# Mutations in a minibinder against a cyanobacterial acyltransferase

The target is an acyltransferase from Cyanophyceae.

Target sequence: MFSKRRSNLDCRRVRRRTLLNLAENVYCGRNVYIGAYQPISIGQNSLIGAYSYLISGNHPFSDIAVPIRLQGYEGSPITIGSDAWLGCQVVVLPGVTIGDGAVIAAGAVVNKNVPAYEVWGGVPAKKSAIEEKFEFEDWFYFNC

Starting binder sequence: HKTREEKKEQLRSEMEKEGLNEDSLKKYFRNLRELREDPGGEDSEELRREVREFAEKMMKALKAFEAAN

Predicted complex (target, then binder):
Amino acid sequence: MFSKRRSNLDCRRVRRRTLLNLAENVYCGRNVYIGAYQPISIGQNSLIGAYSYLISGNHPFSDIAVPIRLQGYEGSPITIGSDAWLGCQVVVLPGVTIGDGAVIAAGAVVNKNVPAYEVWGGVPAKKSAIEEKFEFEDWFYFNC
Amino acid sequence: HKTREEKKEQLRSEMEKEGLNEDSLKKYFRNLRELREDPGGEDSEELRREVREFAEKMMKALKAFEAAN
């Protein structure tokens, strides 16, 4: 089965590619990892910052550092909407839905659904009230 | 050694080539807020279009920045 989609080729760190659906014009920065143990979809024009991890199920490198029950053995789909902006080094855990136009600050760990057009940050990620503090440079975390 | 500040300036330059600046970033977040508060409002289709246009310009700037580095 050949599934050649038009997207950022630097997203070649994909596990179980047949479960990954990338809409048009998705940008994945350097060293993004996508572990599609359950379906992962990313909507049109969404940006995934460098070194981010999307994992919809079991992740081998986290087994030692995370209790077994927290590693998502059952797995659940991840859905990222259209026009979403995820910063660098963002972790998206199993079962999370990130709505259209949502913004996730660099370094955040998203373990809950993010409504459309909301801005979230932190570990674990929470709704941020400080939208005016985002500068273009915030996502410079590409260069970790 | 290439500093974080040097990379920030390079990215800012690429963004400015696309017409992105502090004012457009503020407008972008304002549009997100309006869509969040009234997703079915009269202006919602125009606001969504503006959000998408901003994202497309940002992505073009990012691609140019990475090609140069």

Nothing here rests on measurement: every structure and every outcome is a computed prediction.

## Trial 1: valine in place of Phe29, methionine in place of Leu32

Both mutations lie in helix 2 of the starting binder, which serves as the reference until a variant surpasses it. Phe29 packs against the target's Val119, Glu131 and Phe134, and Leu32 against its Tyr117. The modelled interface deteriorates. Met32 adds a contact with target Val103, but Val29 reaches only Phe134. Valine may be too small to fill the ring's space, although the two effects cannot be separated.

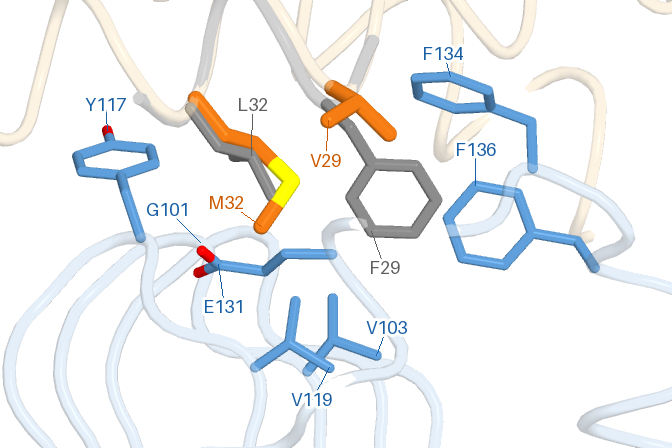
Valine at 29 and methionine at 32 near Val103, Tyr117, Val119 and Phe134, with old side chains gray, new ones orange and target residues blue. Throughout, dashed lines are the polar contacts of just the one model drawn; the text counts only contacts that most of the models share.

## Trial 2: methionine in place of Leu25

Leu25, in helix 2, rests on the target's Phe136. The calculation has no preference between the two residues, so the reference stands. Met25 meets target Trp139 instead, apparently trading one hydrophobic contact for an equivalent one.

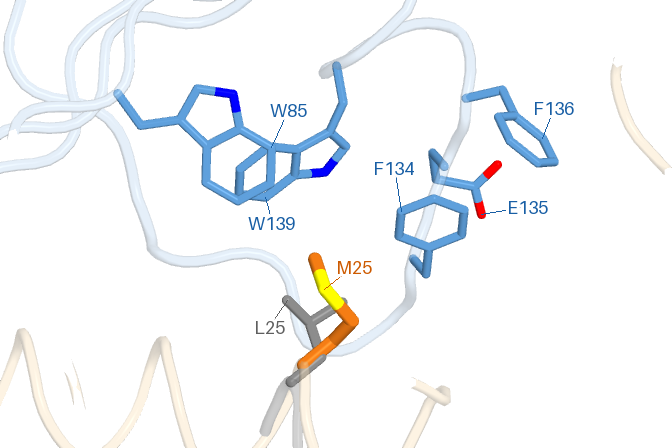
Methionine at 25 beside the target's Phe134, Phe136 and Trp139.

## Trial 3: histidine in place of Arg36

Arg36, in helix 2, donates a hydrogen bond to the backbone of target Tyr117, lies against Tyr117 and Glu118, and forms a salt bridge with Glu131, despite the nearby positive Lys127. The variant is predicted to bind far worse. His36 keeps the packing and hydrogen-bonds to Glu118, but loses both the backbone bond and the salt bridge. A short, mostly neutral side chain probably cannot replace arginine's reach and charge.

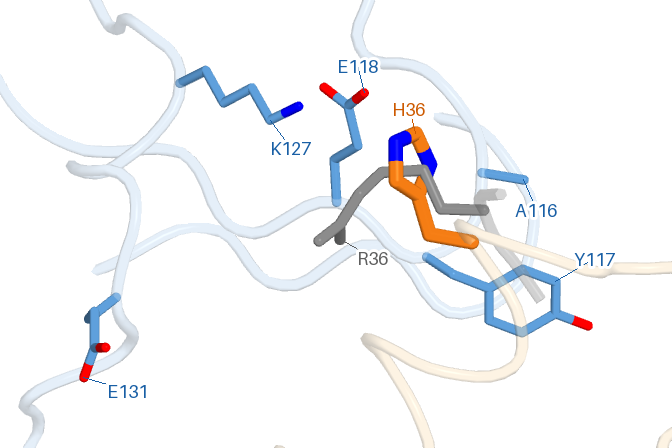
Histidine at 36 with the target's Tyr117, Glu118, Lys127 and Glu131.

## Trial 4: arginine in place of Glu22

Glu22, in helix 2, sits near the like-charged Glu135 of the target. Reversing its charge leaves predicted binding about level, and the mutation is not kept. Arg22 does form a salt bridge with Glu135, but such pairs may yield little where water competes for both partners.

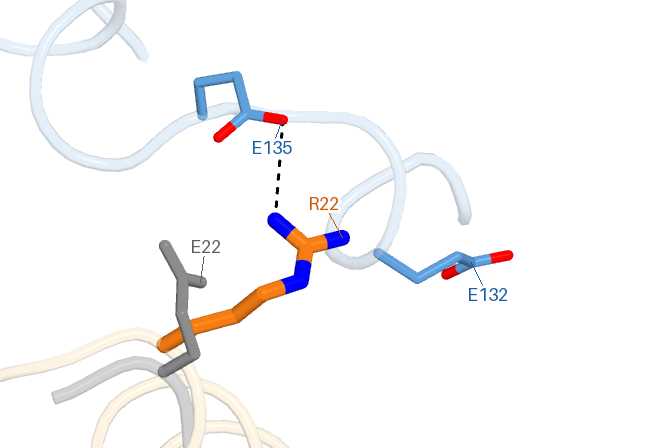
Arginine at 22 near the target's Glu132 and Glu135.

## Trial 5: aspartate in place of Arg36, phenylalanine in place of Leu62

Besides Arg36, with its bonds to target Tyr117 and Glu131, this trial alters Leu62 in helix 3, which contacts the target's Tyr27, Leu47 and Phe142. The pair is strongly disfavored by the calculation, which cannot place the binder reliably. An acid facing target Glu118 and Glu131 is a plausible cause, though the bulkier Phe62 may contribute.

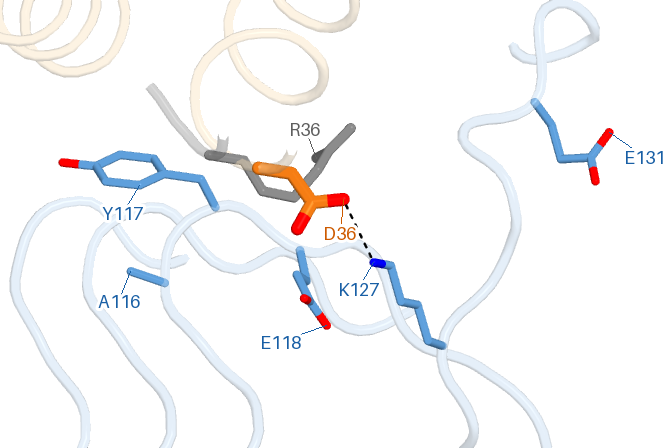
Aspartate at 36 with the target's Tyr117, Glu118 and Glu131.

## Trial 6: leucine in place of Asn21, lysine in place of Arg36

Asn21, in a binder loop, only grazes target Phe136, whereas Arg36 bonds to target Tyr117 and Glu131. Predicted binding is worse than for the reference. Leu21 finds no lasting partner, and Lys36 pairs with target Glu118 while losing Tyr117 and Glu131. Positive charge alone may be insufficient here, although the loop mutation clouds the comparison.

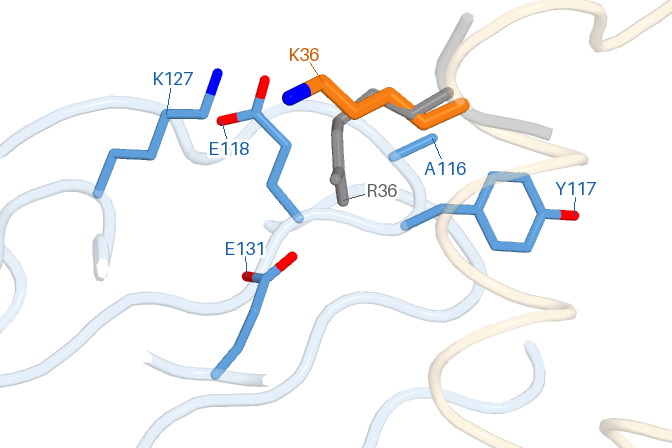
Lysine at 36 among the target's Tyr117, Glu118, Lys127 and Glu131.

## Trial 7: tyrosine in place of Leu11, aspartate in place of Asn21

Leu11, in helix 1, packs against target Phe140, and the loop residue Asn21 brushes target Phe136. The modelled interface neither improves nor deteriorates, and the reference is retained. Tyr11 keeps Phe140 and adds a hydrogen bond to target Asn143, while Asp21 remains marginal. The new bond may merely replace one with water.

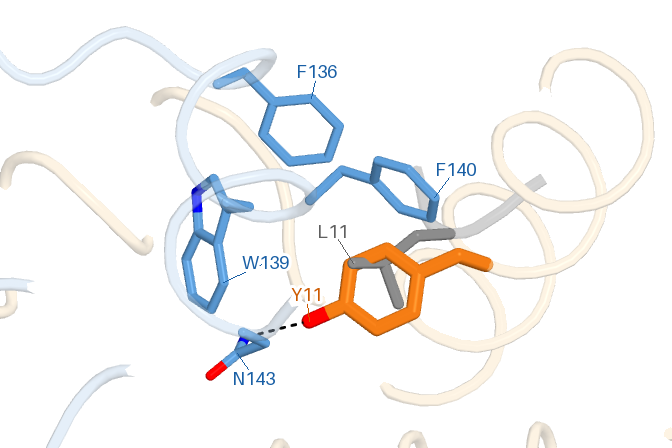
Tyrosine at 11 beside the target's Phe140 and Asn143.

## Trial 8: methionine in place of Phe29, lysine in place of Glu66

Phe29 covers the target's Val119, Glu131 and Phe134. Glu66, in helix 3, hydrogen-bonds to target Tyr27 and lies near the like-charged Asp10. The calculation strongly disfavors this variant. Met29 retains only Glu131, and Lys66 hardly reaches Tyr27. Losing either the aromatic packing or the hydrogen bond could be responsible.

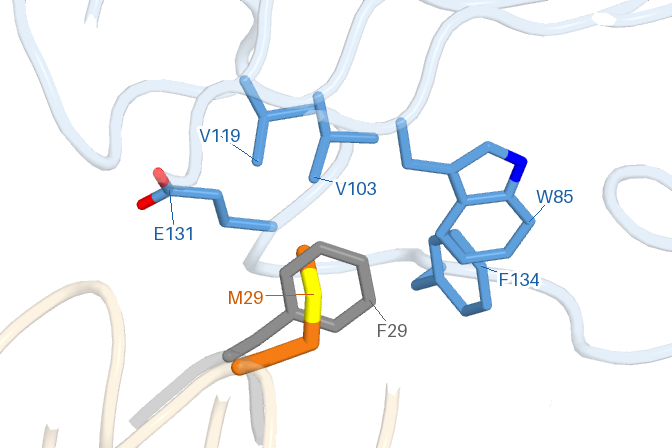
Methionine at 29 with the target's Val119, Glu131 and Phe134.

## Trial 9: isoleucine in place of Met59, glutamine in place of Leu62

In helix 3, Met59 touches the target's Asn25, Tyr27 and Asn45, and Leu62 its Tyr27, Leu47 and Phe142. The modelled interface improves greatly, and this variant becomes the reference. Ile59 keeps methionine's partners and adds Ser46 and Leu47, while Gln62 stays on Tyr27 and Phe142. The branched isoleucine may fit this surface more snugly, and glutamine may suit its partly polar edge, but neither is tested alone.

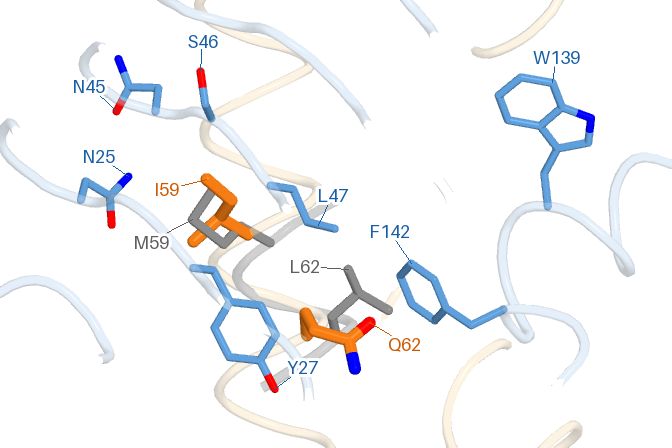
Isoleucine at 59 and glutamine at 62 with the target's Asn25, Tyr27, Asn45, Ser46, Leu47 and Phe142.

## Trial 10: lysine in place of Arg36

In the new reference, Arg36 still bonds to the backbone of target Tyr117 and lies against Tyr117 and Glu118. With lysine as the only change, the design is predicted to bind far worse. Lys36 touches only Glu118. Since histidine also loses the backbone bond, arginine's flat guanidinium group, with its several hydrogen-bond donors, is probably what this site requires.

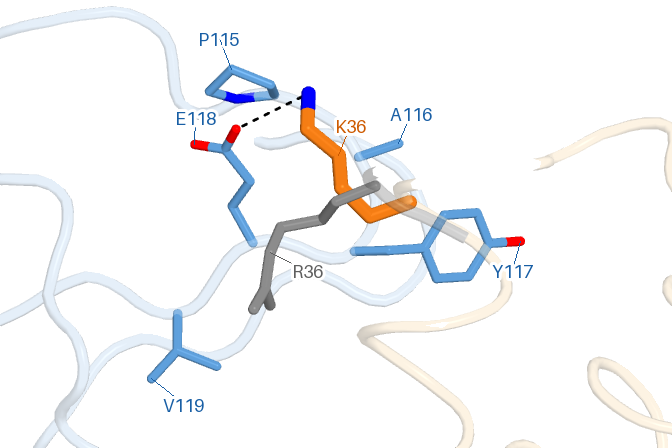
Lysine at 36 next to the target's Ala116, Tyr117 and Glu118.

## Trial 11: aspartate in place of Glu66

Glu66 hydrogen-bonds to target Tyr27, with the target's acidic Asp10 close by. Shortening the side chain is favored by the calculation, and Asp66 joins Ile59 and Gln62 in the reference. It preserves the hydrogen bond, packs against Tyr27 and no longer approaches Asp10. The shorter acid seems to keep the useful interaction while escaping the repulsion.

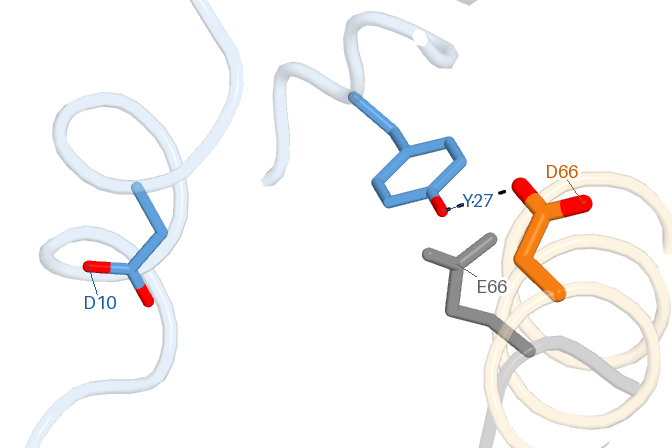
Aspartate at 66 with the target's Asp10 and Tyr27.

## Trial 12: arginine in place of Lys8

Lys8, in helix 1, forms a salt bridge with target Glu137 and leans on Phe140. Predicted binding is essentially unchanged, so lysine stays. Arg8 keeps the packing without the salt bridge, which suggests that this charge pair contributes little.

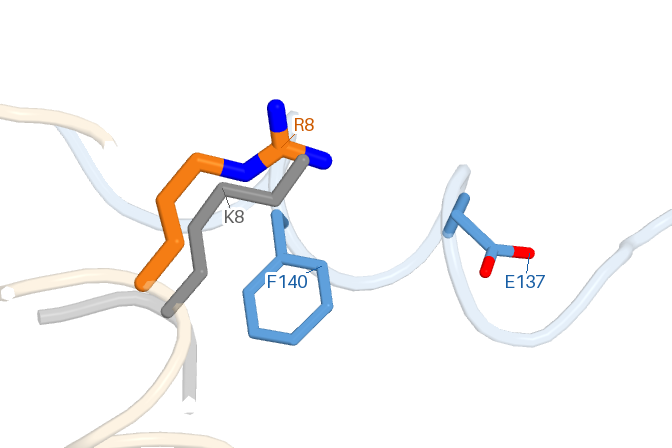
Arginine at 8 beside the target's Glu137 and Phe140.

## Trial 13: alanine in place of Leu32, glycine in place of Phe54

Leu32 contacts target Tyr117, and Phe54, in helix 3, contacts target Trp139. This combination is disfavored by the calculation. Ala32 still touches Tyr117, but Gly54 makes no stable contact, and binder Tyr28 loses target Val103. Reduced hydrophobic bulk could account for the result, as could glycine's tendency to loosen a helix.

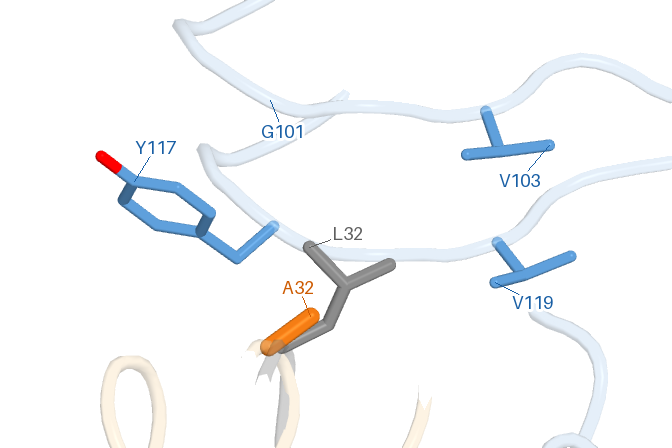
Alanine at 32 near the target's Val103, Tyr117 and Val119.

## Trial 14: asparagine in place of Phe54

Here the Phe54 ring, which rests on target Trp139, is replaced alone. The design is predicted to bind about as well as the reference, which is retained. Asn54 has no persistent target partner, so the aromatic contact appears dispensable. The previous deterioration therefore more likely stems from Ala32, from glycine itself, or from their combination.

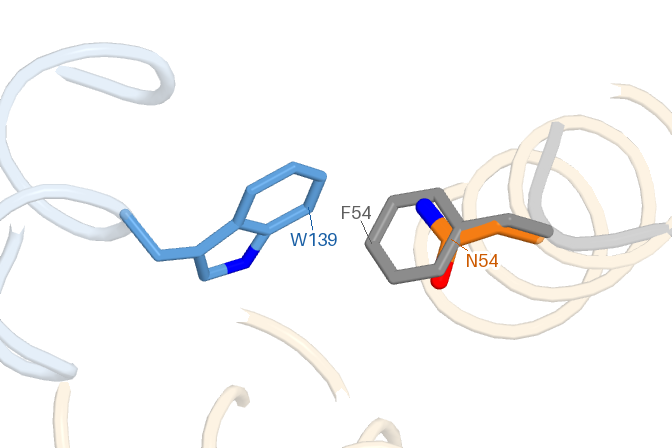
Asparagine at 54 and the target's Trp139.

## Trial 15: leucine in place of Arg48 and of Arg52

Both arginines belong to helix 3. Arg48 scarcely reaches target Tyr117, whereas Arg52 lies along the target's Gln44, Asn45 and Asp83 and forms a salt bridge with the last. Predicted binding is far worse, and no dependable binding arrangement emerges. Arg52 is the likelier cause, since leucine cannot satisfy this polar, acidic patch, but the trial does not isolate it.

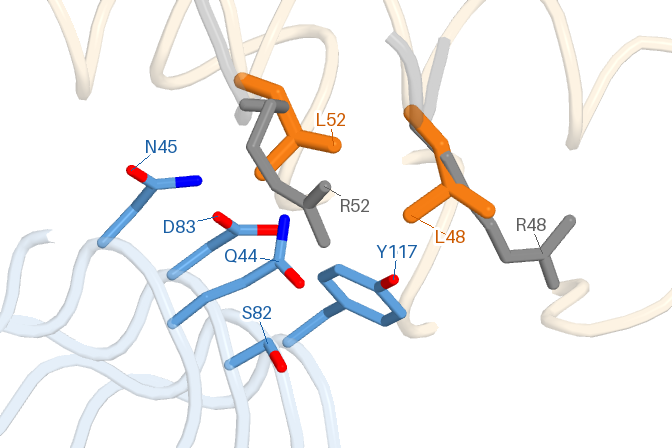
Leucines at 48 and 52, laid onto the earlier design's pose, near the target's Gln44, Asn45, Asp83 and Tyr117.

## Trial 16: methionine in place of Leu11, phenylalanine in place of Asp66

Leu11 now packs against the target's Phe140 and Asn143, while Asp66 hydrogen-bonds to its Tyr27. The modelled interface deteriorates sharply. Met11 loses Phe140 and only skims Asn143, and Phe66 touches Tyr27 but cannot accept its hydrogen bond. As with lysine at 66, that missing bond is a possible cause, though again a second mutation may share responsibility.

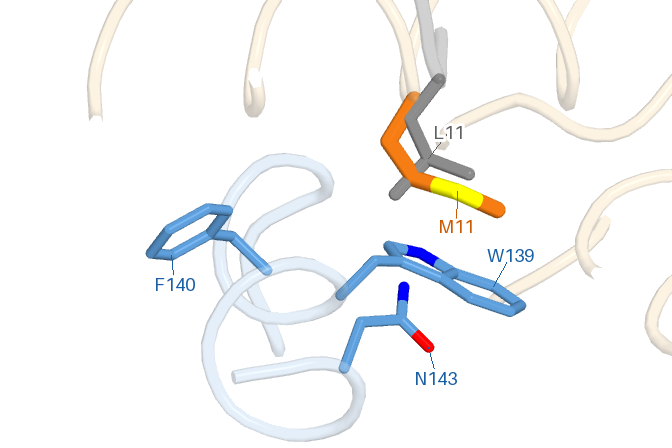
Methionine at 11 with the target's Trp139, Phe140 and Asn143.

## Trial 17: tyrosine in place of Leu32, leucine in place of Glu56

Leu32 sits against target Tyr117, and Glu56, in helix 3, against target Asn45. The calculation strongly disfavors the variant and leaves its position on the target uncertain. Tyrosine might crowd the space beside Tyr117, or leucine might suit the polar Asn45 poorly; no reliable contacts are available to decide.

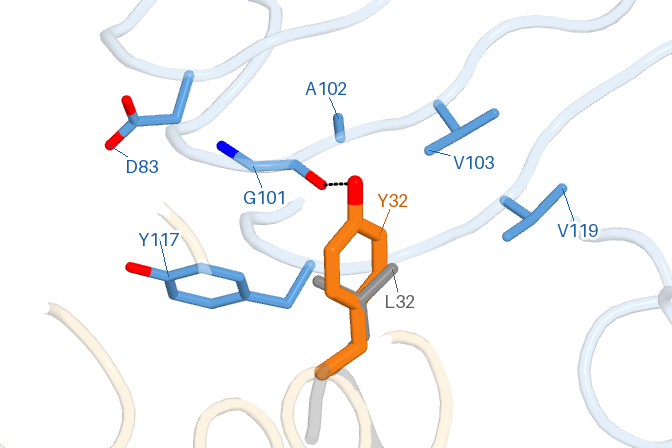
Tyrosine at 32 with the target's Val103, Tyr117 and Val119.

## Trial 18: glutamate in place of Arg12 and of Leu35

Arg12, in helix 1, contacts target Phe136 and forms a salt bridge with Glu137. Leu35, in helix 2, touches target Tyr117. Predicted binding hardly shifts, and neither mutation is kept. Both glutamates preserve the packing, presumably through their aliphatic stems, and the lost salt bridge has no evident cost.

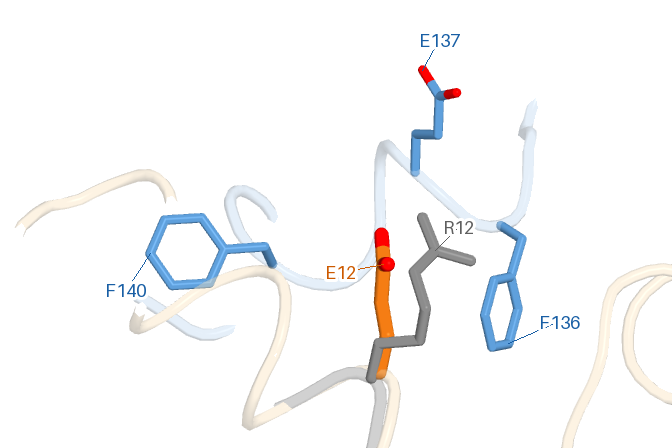
Glutamate at 12 near the target's Phe136, Glu137 and Phe140.

## The final design

The best design is the one from trial 11, carrying Ile59, Gln62 and Asp66. Its modelled interface is confidently placed, and it is predicted to bind far better than the starting design. In this model, Gln62 also hydrogen-bonds to target Asn143.

Final sequence: HKTREEKKEQLRSEMEKEGLNEDSLKKYFRNLRELREDPGGEDSEELRREVREFAEKMIKAQKAFDAAN

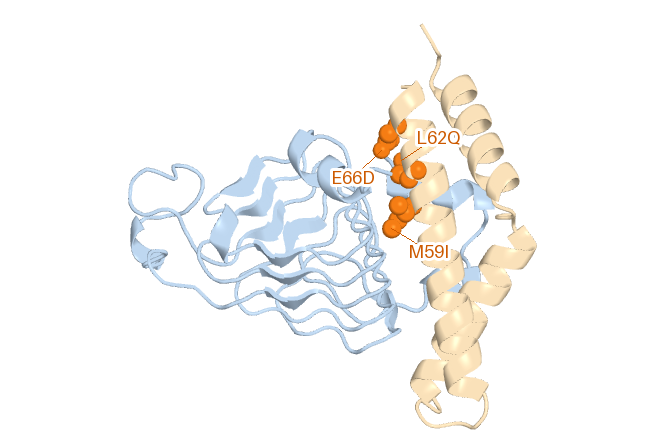
The whole final complex, with the target pale blue, the binder pale orange and the side chains that differ from the start as orange spheres.

## What the target wants from a binder

The predictions favor arginine at binder position 36, bonded to the backbone of target Tyr117; even lysine is a poor substitute. In helix 3, they favor isoleucine at 59 together with glutamine at 62 on the target surface around Tyr27 and Leu47, and a short acid at 66 that bonds to Tyr27 while staying clear of Asp10.

Evidence from paired mutations is less direct, but supports keeping an aromatic ring at 29 against target Val119 and Phe134, a medium-sized hydrophobic residue at 32, and arginine at 52 facing target Asp83. Position 11 appears to need contact with target Phe140, which leucine or tyrosine supplies. Binder Tyr28 and Met58 pack against target Trp85 but remain untested.

Positions 8, 12, 22, 25, 35 and 54 tolerate the substitutions made in the neutral trials, and adding a salt bridge at 22 brings no predicted gain. The changes to avoid are any loss of Arg36 and, more tentatively, a smaller residue at 29, glycine within helix 3, and hydrophobic replacements for the polar contacts at 52 and 66.